# Nanobody design against a Flavobacteriaceae sigma-54 modulation protein

The target is a sigma-54 modulation protein from Flavobacteriaceae, possibly a single domain of it.

Target sequence: MIIEKNMKTNIQFVQMPTSETMKIYVQERLDKLFKKYDWIIRADVFFKKENDPKGKGKICDVELSLPGPKIYATSNAEKFEMAFKETLNDLEKQLKKRKQEMKPYI

Starting nanobody (VHH): EVQLVESGGGLVQAGGSLRLSCAASGFTFSDSFMGWYRQAPGKQRVVVASISDSGYTAYANSVKGRFTISRDNAKNTVYLQMNSLKPEDTAVYYCARLNIEDDYEPLSWGQGTQVTVSS

Modelled complex:
Amino acid sequence: MIIEKNMKTNIQFVQMPTSETMKIYVQERLDKLFKKYDWIIRADVFFKKENDPKGKGKICDVELSLPGPKIYATSNAEKFEMAFKETLNDLEKQLKKRKQEMKPYI
Amino acid sequence: EVQLVESGGGLVQAGGSLRLSCAASGFTFSDSFMGWYRQAPGKQRVVVASISDSGYTAYANSVKGRFTISRDNAKNTVYLQMNSLKPEDTAVYYCARLNIEDDYEPLSWGQGTQVTVSS
Repeated sequence: MIIEKNMKTNIQFVQMPTSETMKIYVQERLDKLFKKYDWIIRADVFFKKENDPKGKGKICDVELSLPGPKIYATSNAEKFEMAFKETLNDLEKQLKKRKQEMKPYI
Repeated sequence: EVQLVESGGGLVQAGGSLRLSCAASGFTFSDSFMGWYRQAPGKQRVVVASISDSGYTAYANSVKGRFTISRDNAKNTVYLQMNSLKPEDTAVYYCARLNIEDDYEPLSWGQGTQVTVSS
């Protein structure tokens, strides 16, 4: 299975085993984002674990490279799926704002 | 209660075909990653095929081009079409609800269905 947008996406699992299922999950959601905001240059995704007595500690950091300044979001949740969804939602809010700023007379 | 019920297994001659079905209940099927695993006698249970909630598929190298995983969200059912069967495909086949947090521990398993391929 070859996805050209794999060259736009870097997924790292920091000090933890890699997950092929999570890579697929992330790539599918990022592909939808790339289609909606086709000016995104690349995405760098980081999954991290921290000890958390409250049951959180699953962290997802995402940096999007754009024309102009990069944008970044991070979330800490009970599951990596939740952290990624929260992070992506935060990024899309920032993308909407950047898209409005990019609509000058061109 | 989560339930996964496999059907469609049986005895088939080499070169033949079978279609496995897995009826799912007790969870939101359309949001779930699903897979088929198999376990040959004396071997570990291994992934054969997976399908994401949006329809992305992945296959073990040993079955690429011969097996096709598909899903029907209206029927809460996942399928495995197995063509060009070989004696090496003989195993118990398990439907699974995949755990995106851990590739090695699915969230749920079916009871399995036996597939036997004779030469």

The site on the target includes a helical stretch from Glu20 to Arg29, the preceding loop from Pro17 to Ser19, and a neighbouring patch of Lys79, Phe80 and Glu81. Numbering runs sequentially along each chain and follows no antibody scheme.

All structures and outcomes are computed rather than measured, reflecting how a model rates the interface. Each trial is compared with the baseline, the best design so far. The first baseline is the starting nanobody, which the model cannot place reliably on the target.

## CDR3 and the Lys79 to Glu81 patch

Trial 1 introduces Glu101Asp and Asp102Asn in CDR3 and is predicted to boost binding. The nanobody now has a defined pose, with its Asp101 lying against target Lys79 and Phe80 and hydrogen bonding to the backbone of Phe80 and Glu81. The short carboxylate may suit these backbone groups despite the nearby negative charge of Glu81. Binder Asn102 has no lasting contact, though removing an acid could also help. Both mutations are carried forward.

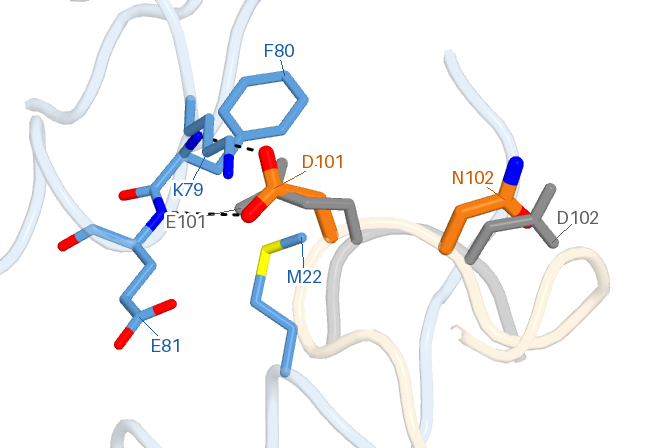
Glu101Asp and Asp102Asn, with old side chains in gray, new ones in orange and target Met22, Lys79, Phe80 and Glu81 in blue. Throughout, dashed lines are the polar contacts of just the one model drawn; the text follows the consensus of the predictions, so the two can differ.

Trial 2 combines Gly55Tyr, Asn99Leu and Asp101Gln, and underperforms severely in silico. In the baseline, binder Gly55 only grazes target Glu28, and Asn99 only grazes Thr21, while Asp101 holds the target backbone. Losing that carboxylate is a plausible cause, but the variant has no reliable pose to inspect.

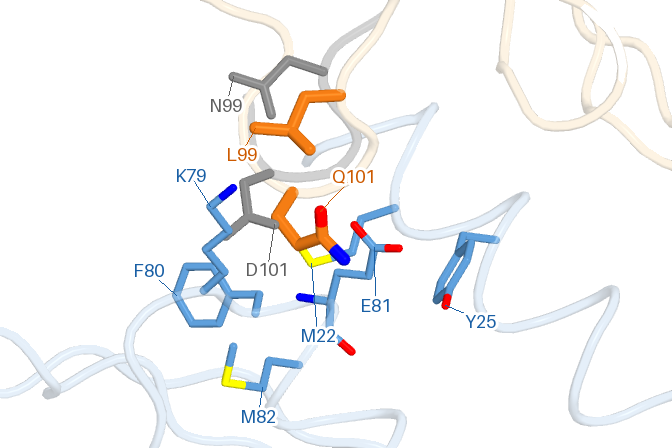
Asp101Gln and Asn99Leu laid onto the earlier pose, near target Met22, Tyr25, Phe80 and Glu81.

With Phe33Tyr, Tyr56Trp and Asp101Glu, trial 3 is predicted to diminish binding sharply. Binder Phe33 in CDR1 originally rests on target Thr21, Ile24 and Tyr25, and Tyr56 in CDR2 on Ile24 and Glu28. Both aromatics grow while the acid at 101 lengthens, so the loss of a defined pose cannot be assigned to one mutation.

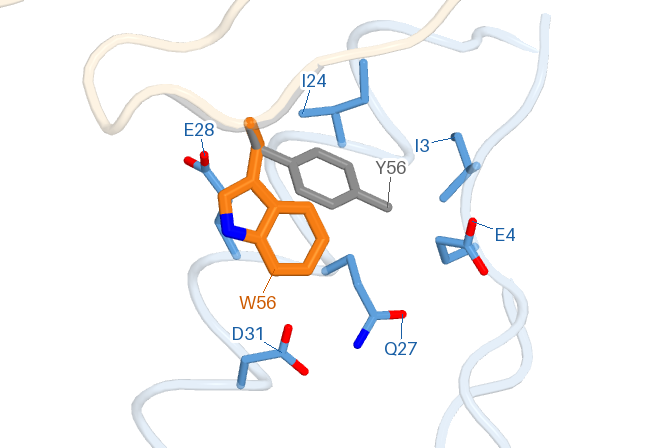
Tyr56Trp laid onto the earlier pose, with target Ile24, Gln27, Glu28 and Asp31.

## The helix face around Ile24 and Tyr25

Trial 4 pairs Tyr56Trp with Ile100Phe and falls far below the baseline in silico. Binder Ile100 normally fits against target Thr21, Tyr25 and Glu81. The model finds no convincing placement for the variant, perhaps because one or both larger side chains crowd the helix.

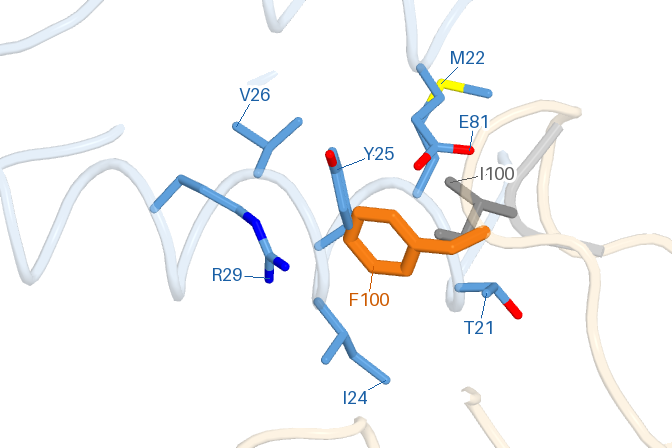
Ile100Phe laid onto the earlier pose, among target Thr21, Met22, Tyr25 and Glu81.

Trial 5, Phe33Tyr with Ser50Ile, outperforms the baseline in silico. Binder Tyr33 stays on target Tyr25 and adds hydrogen bonds to Glu28 and Arg29. In CDR2, where serine only brushes target Ile24, Ile50 packs against Glu20 and Ile24, probably burying more nonpolar surface. A salt bridge from binder Asp53 to target Arg29 is lost. Both mutations join the baseline.

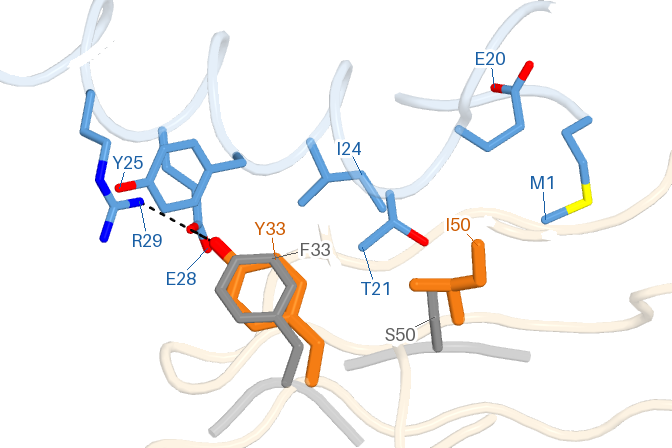
Phe33Tyr and Ser50Ile beside target Glu20, Ile24, Tyr25, Glu28 and Arg29.

Ile100His and Asn102Glu, in trial 6, leave predicted binding about level. Binder His100 keeps the isoleucine's partners and hydrogen bonds to target Glu81. Position 102, previously just touching target Ser19, now meets Phe80 and forms a salt bridge with Lys58. These gains may be offset elsewhere, since binder Tyr33 loses its hydrogen bonds and Ile50 leaves target Glu20. Neither mutation is kept.

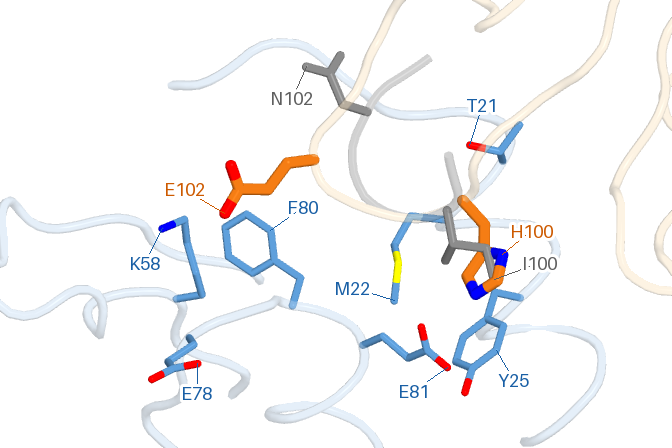
Ile100His and Asn102Glu with target Tyr25, Lys58, Phe80 and Glu81.

Trial 7 makes Ile100Phe and Tyr104Asp, and predicted binding drops steeply. Binder Phe100 gives up target Thr21 and reaches Met22 and Phe80, while Asp101 loses its hold on Lys79 and the backbone of Phe80 and Glu81. The ring may be displacing its neighbour. Binder Asp104 also lacks the tyrosine's contact with target Pro17.

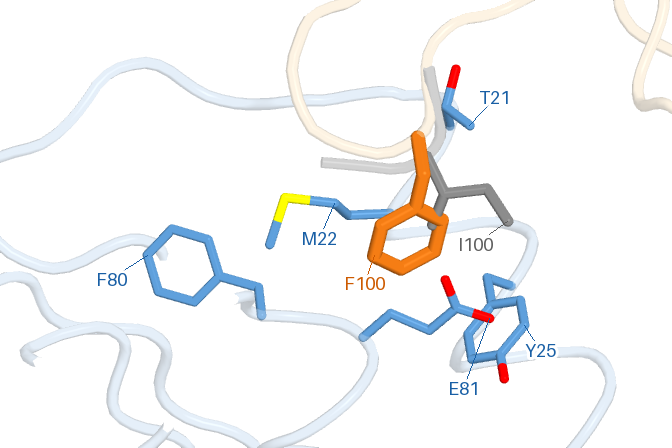
Ile100Phe among target Thr21, Met22, Tyr25, Phe80 and Glu81.

In trial 8, Tyr33Val and Tyr104Leu underperform in silico. Binder Val33 scarcely reaches target Thr21, having neither a ring to cover Tyr25 nor a hydroxyl for Glu28 and Arg29. Leu104 loses target Pro17. New CDR2 contacts, including the restored salt bridge from binder Asp53 to target Arg29, apparently do not compensate.

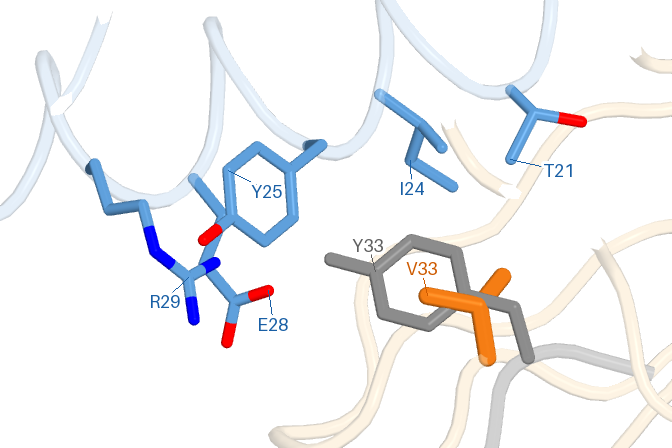
Tyr33Val facing target Thr21, Ile24, Tyr25, Glu28 and Arg29.

## CDR3 at the start of the helix, CDR1 and CDR2 along its side

Trial 9 brings together Ala58Pro, Asp101Asn and Asp103Ser, and is predicted to diminish binding greatly. In the baseline, binder Asp103 sits on target Ser19 and hydrogen bonds to Thr21 and the backbone of Glu20 and Thr21. An acid generally suits the exposed amides at the start of a helix. Neutralizing both aspartates may explain why no dependable pose remains, although proline could also disturb binder position 58, where alanine touches target Ile3 and Ile24.

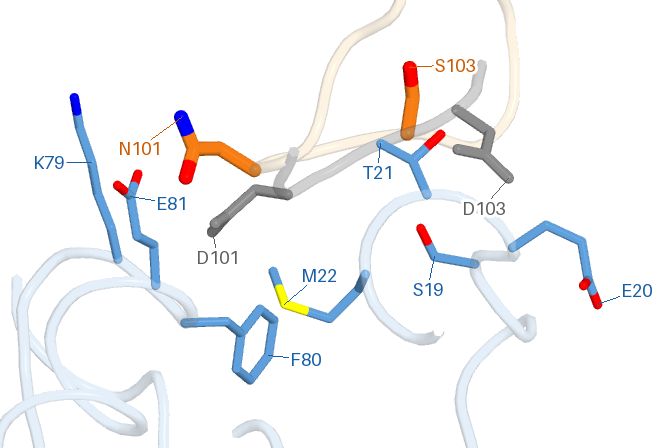
Asp101Asn and Asp103Ser with target Ser19 to Met22 and Lys79 to Glu81.

Tyr56Val and Asp103Phe make up trial 10, which underperforms by a wide margin in silico. The model cannot settle on a pose. Phenylalanine cannot supply the side-chain hydrogen bonds of binder Asp103, and valine cannot reproduce the one from Tyr56 to target Asp31, so either loss may contribute.

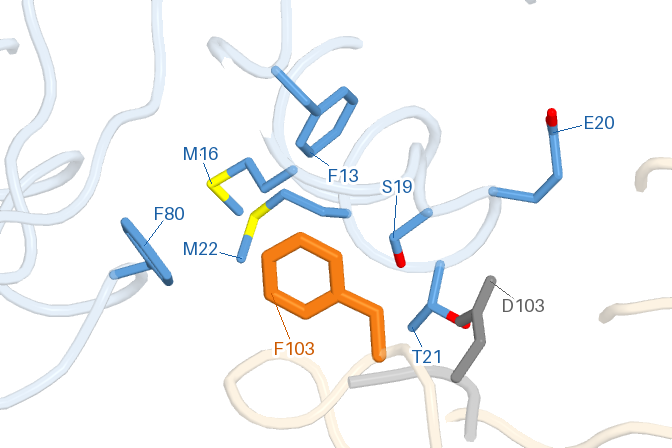
Asp103Phe near target Ser19, Glu20, Thr21 and Met22.

Trial 11 applies Tyr33Phe, Asp101Glu and Asn102Asp, and predicted binding diminishes. Binder Phe33 packs against the helix without the tyrosine's hydrogen bonds. Glu101 keeps the aspartate's contacts, but binder Ile100 loses target Glu81, and Asp102 has no stable partner. This variant differs from the starting nanobody only by Ser50Ile yet has a defined pose, which supports a role for nonpolar bulk at position 50.

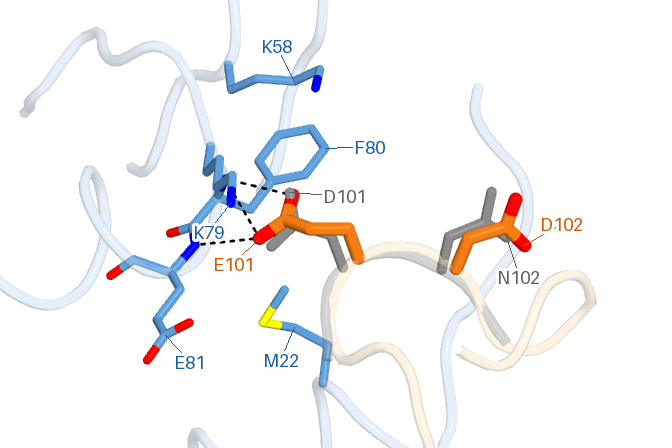
Asp101Glu and Asn102Asp beside target Lys58, Lys79, Phe80 and Glu81.

For Tyr33Asn with Tyr56Lys, trial 12 predicts a large loss of binding. Both binder rings disappear from the helix face, one from target Tyr25 and the other from Ile24 and Glu28. Lysine could in principle pair with the nearby acids, but no trustworthy pose emerges.

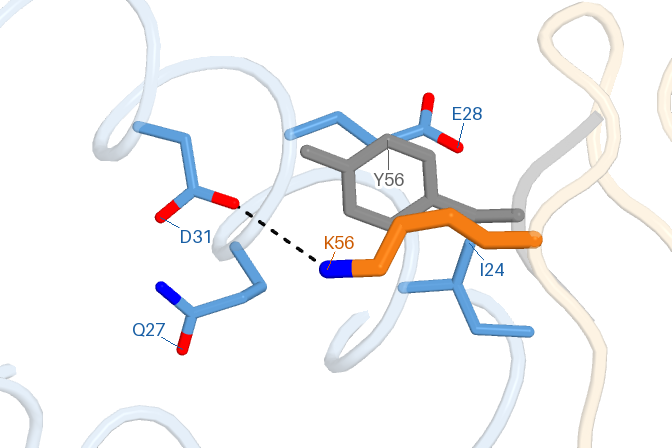
Tyr56Lys with target Ile24, Gln27, Glu28 and Asp31.

Trial 13 carries Ile50Ser, Asp53Arg and Asp101Glu, and underperforms heavily in silico. Arginine might relieve the repulsion between binder Asp53 and target Glu28, but the variant cannot be placed with confidence. Serine removes the bulk that meets target Glu20 and Ile24, and the pairing of binder Ser50 with Glu101 also lacks a pose in the starting design and trial 3.

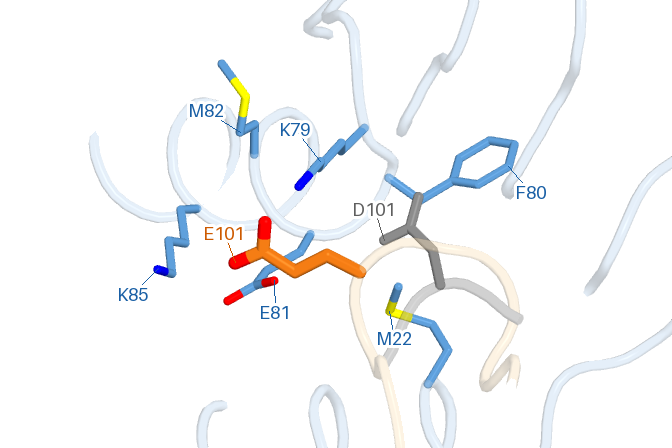
Asp101Glu laid onto the earlier pose, near target Lys79, Phe80 and Glu81.

Tyr59Gln and Tyr104His, in trial 14, make no appreciable difference in silico and are not kept. A backbone hydrogen bond from binder position 59 to target Ile2 fades to a glancing contact, and His104 loses target Pro17. Both contacts therefore seem dispensable, which points toward positions 100 and 33 as the likelier causes in trials 7 and 8.

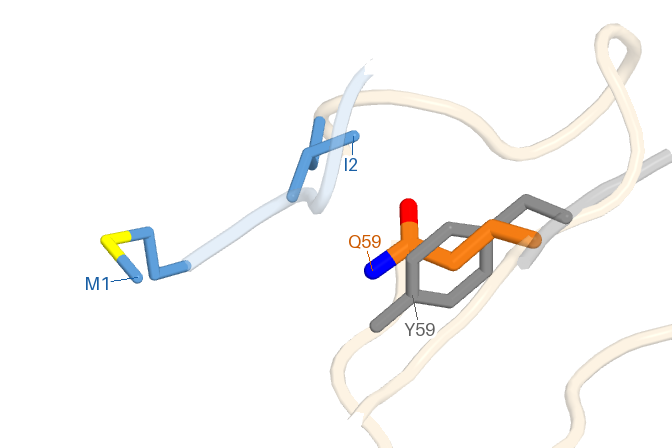
Tyr59Gln next to target Met1 and Ile2.

Trial 15 combines Tyr56Arg with Asp103Ala and is predicted to diminish binding. Binder Arg56 lies along target Ile24, Gln27 and Glu28 and forms a salt bridge with Asp31. Ala103, however, only skims target Ser19 and Thr21, and binder Tyr33 loses its bond to Arg29. The missing carboxylate probably costs more than the salt bridge and new backbone bonds from binder Asn99 and Ile100 return.

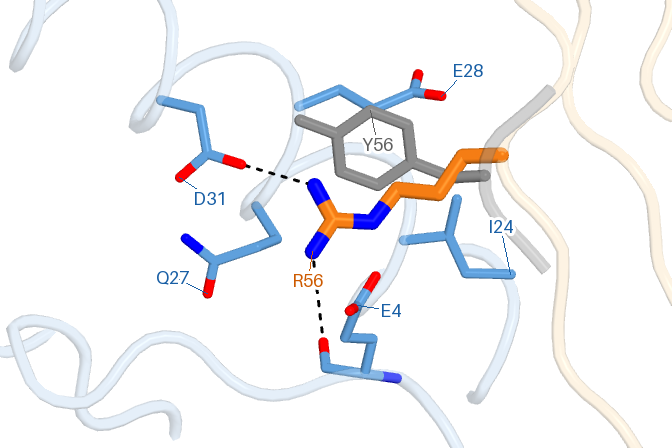
Tyr56Arg alongside target Ile24, Gln27, Glu28 and Asp31.

With Ser52Trp and Asp101Leu, trial 16 strongly underperforms the baseline in silico. Tryptophan replaces a small binder side chain that hydrogen bonds to target Glu28, and leucine's side chain cannot bond to the backbone of target Phe80 and Glu81. Either change could account for the absence of a credible pose.

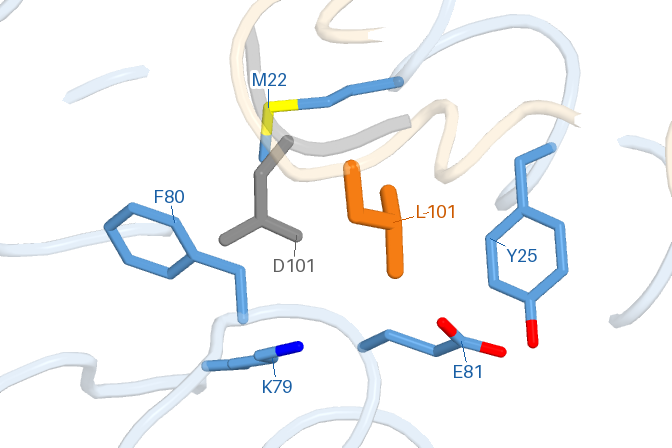
Asp101Leu with target Met22, Tyr25, Lys79, Phe80 and Glu81.

Trial 17 makes Tyr33Phe and Asp101Glu, and modelled binding diminishes. As in trial 11, the hydrogen bonds of binder Tyr33 vanish and Ile100 leaves target Glu81, although Glu101 still reaches the target backbone. Keeping binder Asn102 does not rescue the pair, so the cost lies with position 33, position 101 or both.

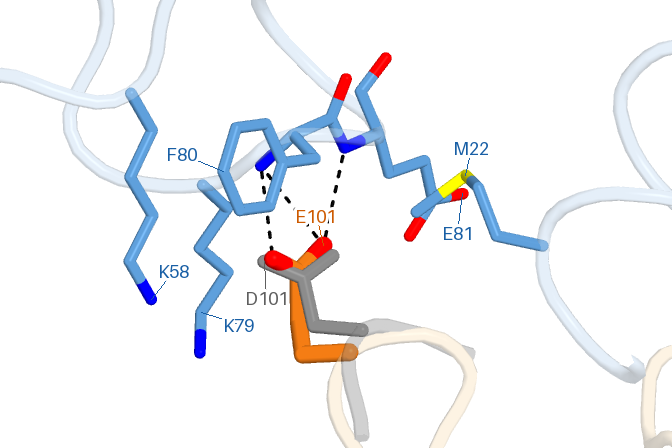
Asp101Glu near target Met22, Lys58, Lys79, Phe80 and Glu81.

## CDR2 between Glu20 and Glu28

Trial 18 introduces Ile50Leu, Tyr56Ser and Asn99Leu, and is predicted to boost binding. Binder Leu50 keeps target Glu20 and Ile24, while Ser56 trades Ile24 and Asp31 for a hydrogen bond to Glu28. The CDR3 backbone gains bonds from Leu99 and Ile100 to target Thr21, from Ile100 to Met22, and from Asp101 to Ser19. These may outweigh binder Tyr33 losing target Tyr25, Glu28 and Arg29. All three mutations are carried forward, with their separate effects unresolved.

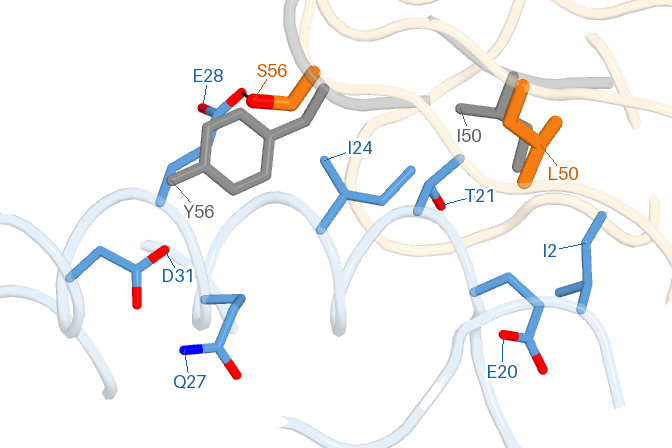
Ile50Leu and Tyr56Ser with target Glu20, Ile24, Glu28 and Asp31.

In trial 19, Ala58Tyr and Leu99Asn outperform the baseline in silico. Binder Tyr58 rests on target Glu20, whereas alanine meets Ile3 and Ile24. Asn99 keeps the backbone bond to target Thr21, so that bond does not require leucine. Binder Tyr33 regains target Tyr25, and Asp101 regains Lys79 and the Phe80 backbone, while some CDR3 contacts with Ser19 and Glu20 lapse. The new ring and the reseated loop may both contribute, and both mutations are kept.

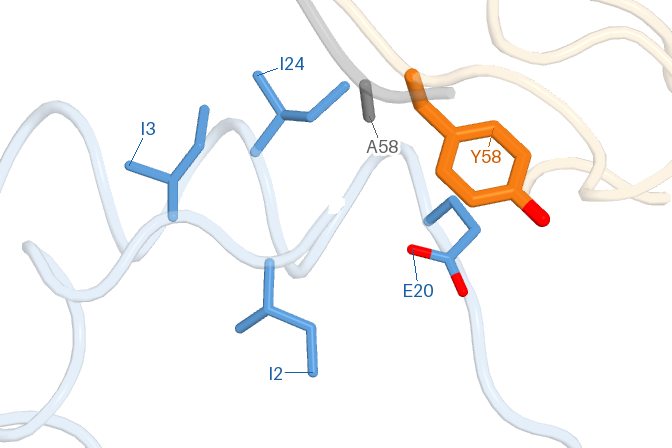
Ala58Tyr beside target Ile2, Ile3, Glu20 and Ile24.

## The whole interface

The trial 19 design is the best overall. It carries Phe33Tyr, Ser50Leu, Tyr56Ser, Ala58Tyr, Glu101Asp and Asp102Asn, far outperforms the starting nanobody in silico, and has a confidently predicted interface.

Final nanobody: EVQLVESGGGLVQAGGSLRLSCAASGFTFSDSYMGWYRQAPGKQRVVVALISDSGSTYYANSVKGRFTISRDNAKNTVYLQMNSLKPEDTAVYYCARLNIDNDYEPLSWGQGTQVTVSS

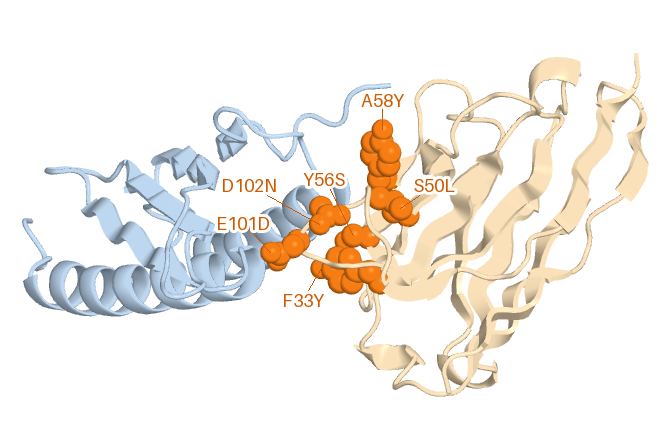
The final complex, with the target in pale blue, the binder in pale orange and side chains that differ from the start as orange spheres.

In CDR3, the predictions favor two aspartates: Asp101 against the backbone of target Phe80 and Glu81, and Asp103 at the start of the helix, around Ser19 to Thr21. Every variant that replaces either one underperforms, though always alongside other mutations. Binder Ile100 packs against target Tyr25 and Glu81, and the backbone at 99 and 100 bonds to Thr21 and Met22.

Along the helix, they favor a binder tyrosine at 33 over target Thr21, Ile24 and Tyr25, with leucine or isoleucine at 50 and tyrosine at 58 against Glu20. Small hydroxyl side chains at 52, 54 and 56 suit target Glu28. Binder positions 59, 102 and 104 appear more tolerant.

The predictions argue against neutralizing either aspartate, lengthening Asp101, removing the ring at 33, or introducing phenylalanine at 100 or tryptophan at 52 or 56. They also give no advantage to a new salt bridge when it comes with lost packing and hydrogen bonds elsewhere.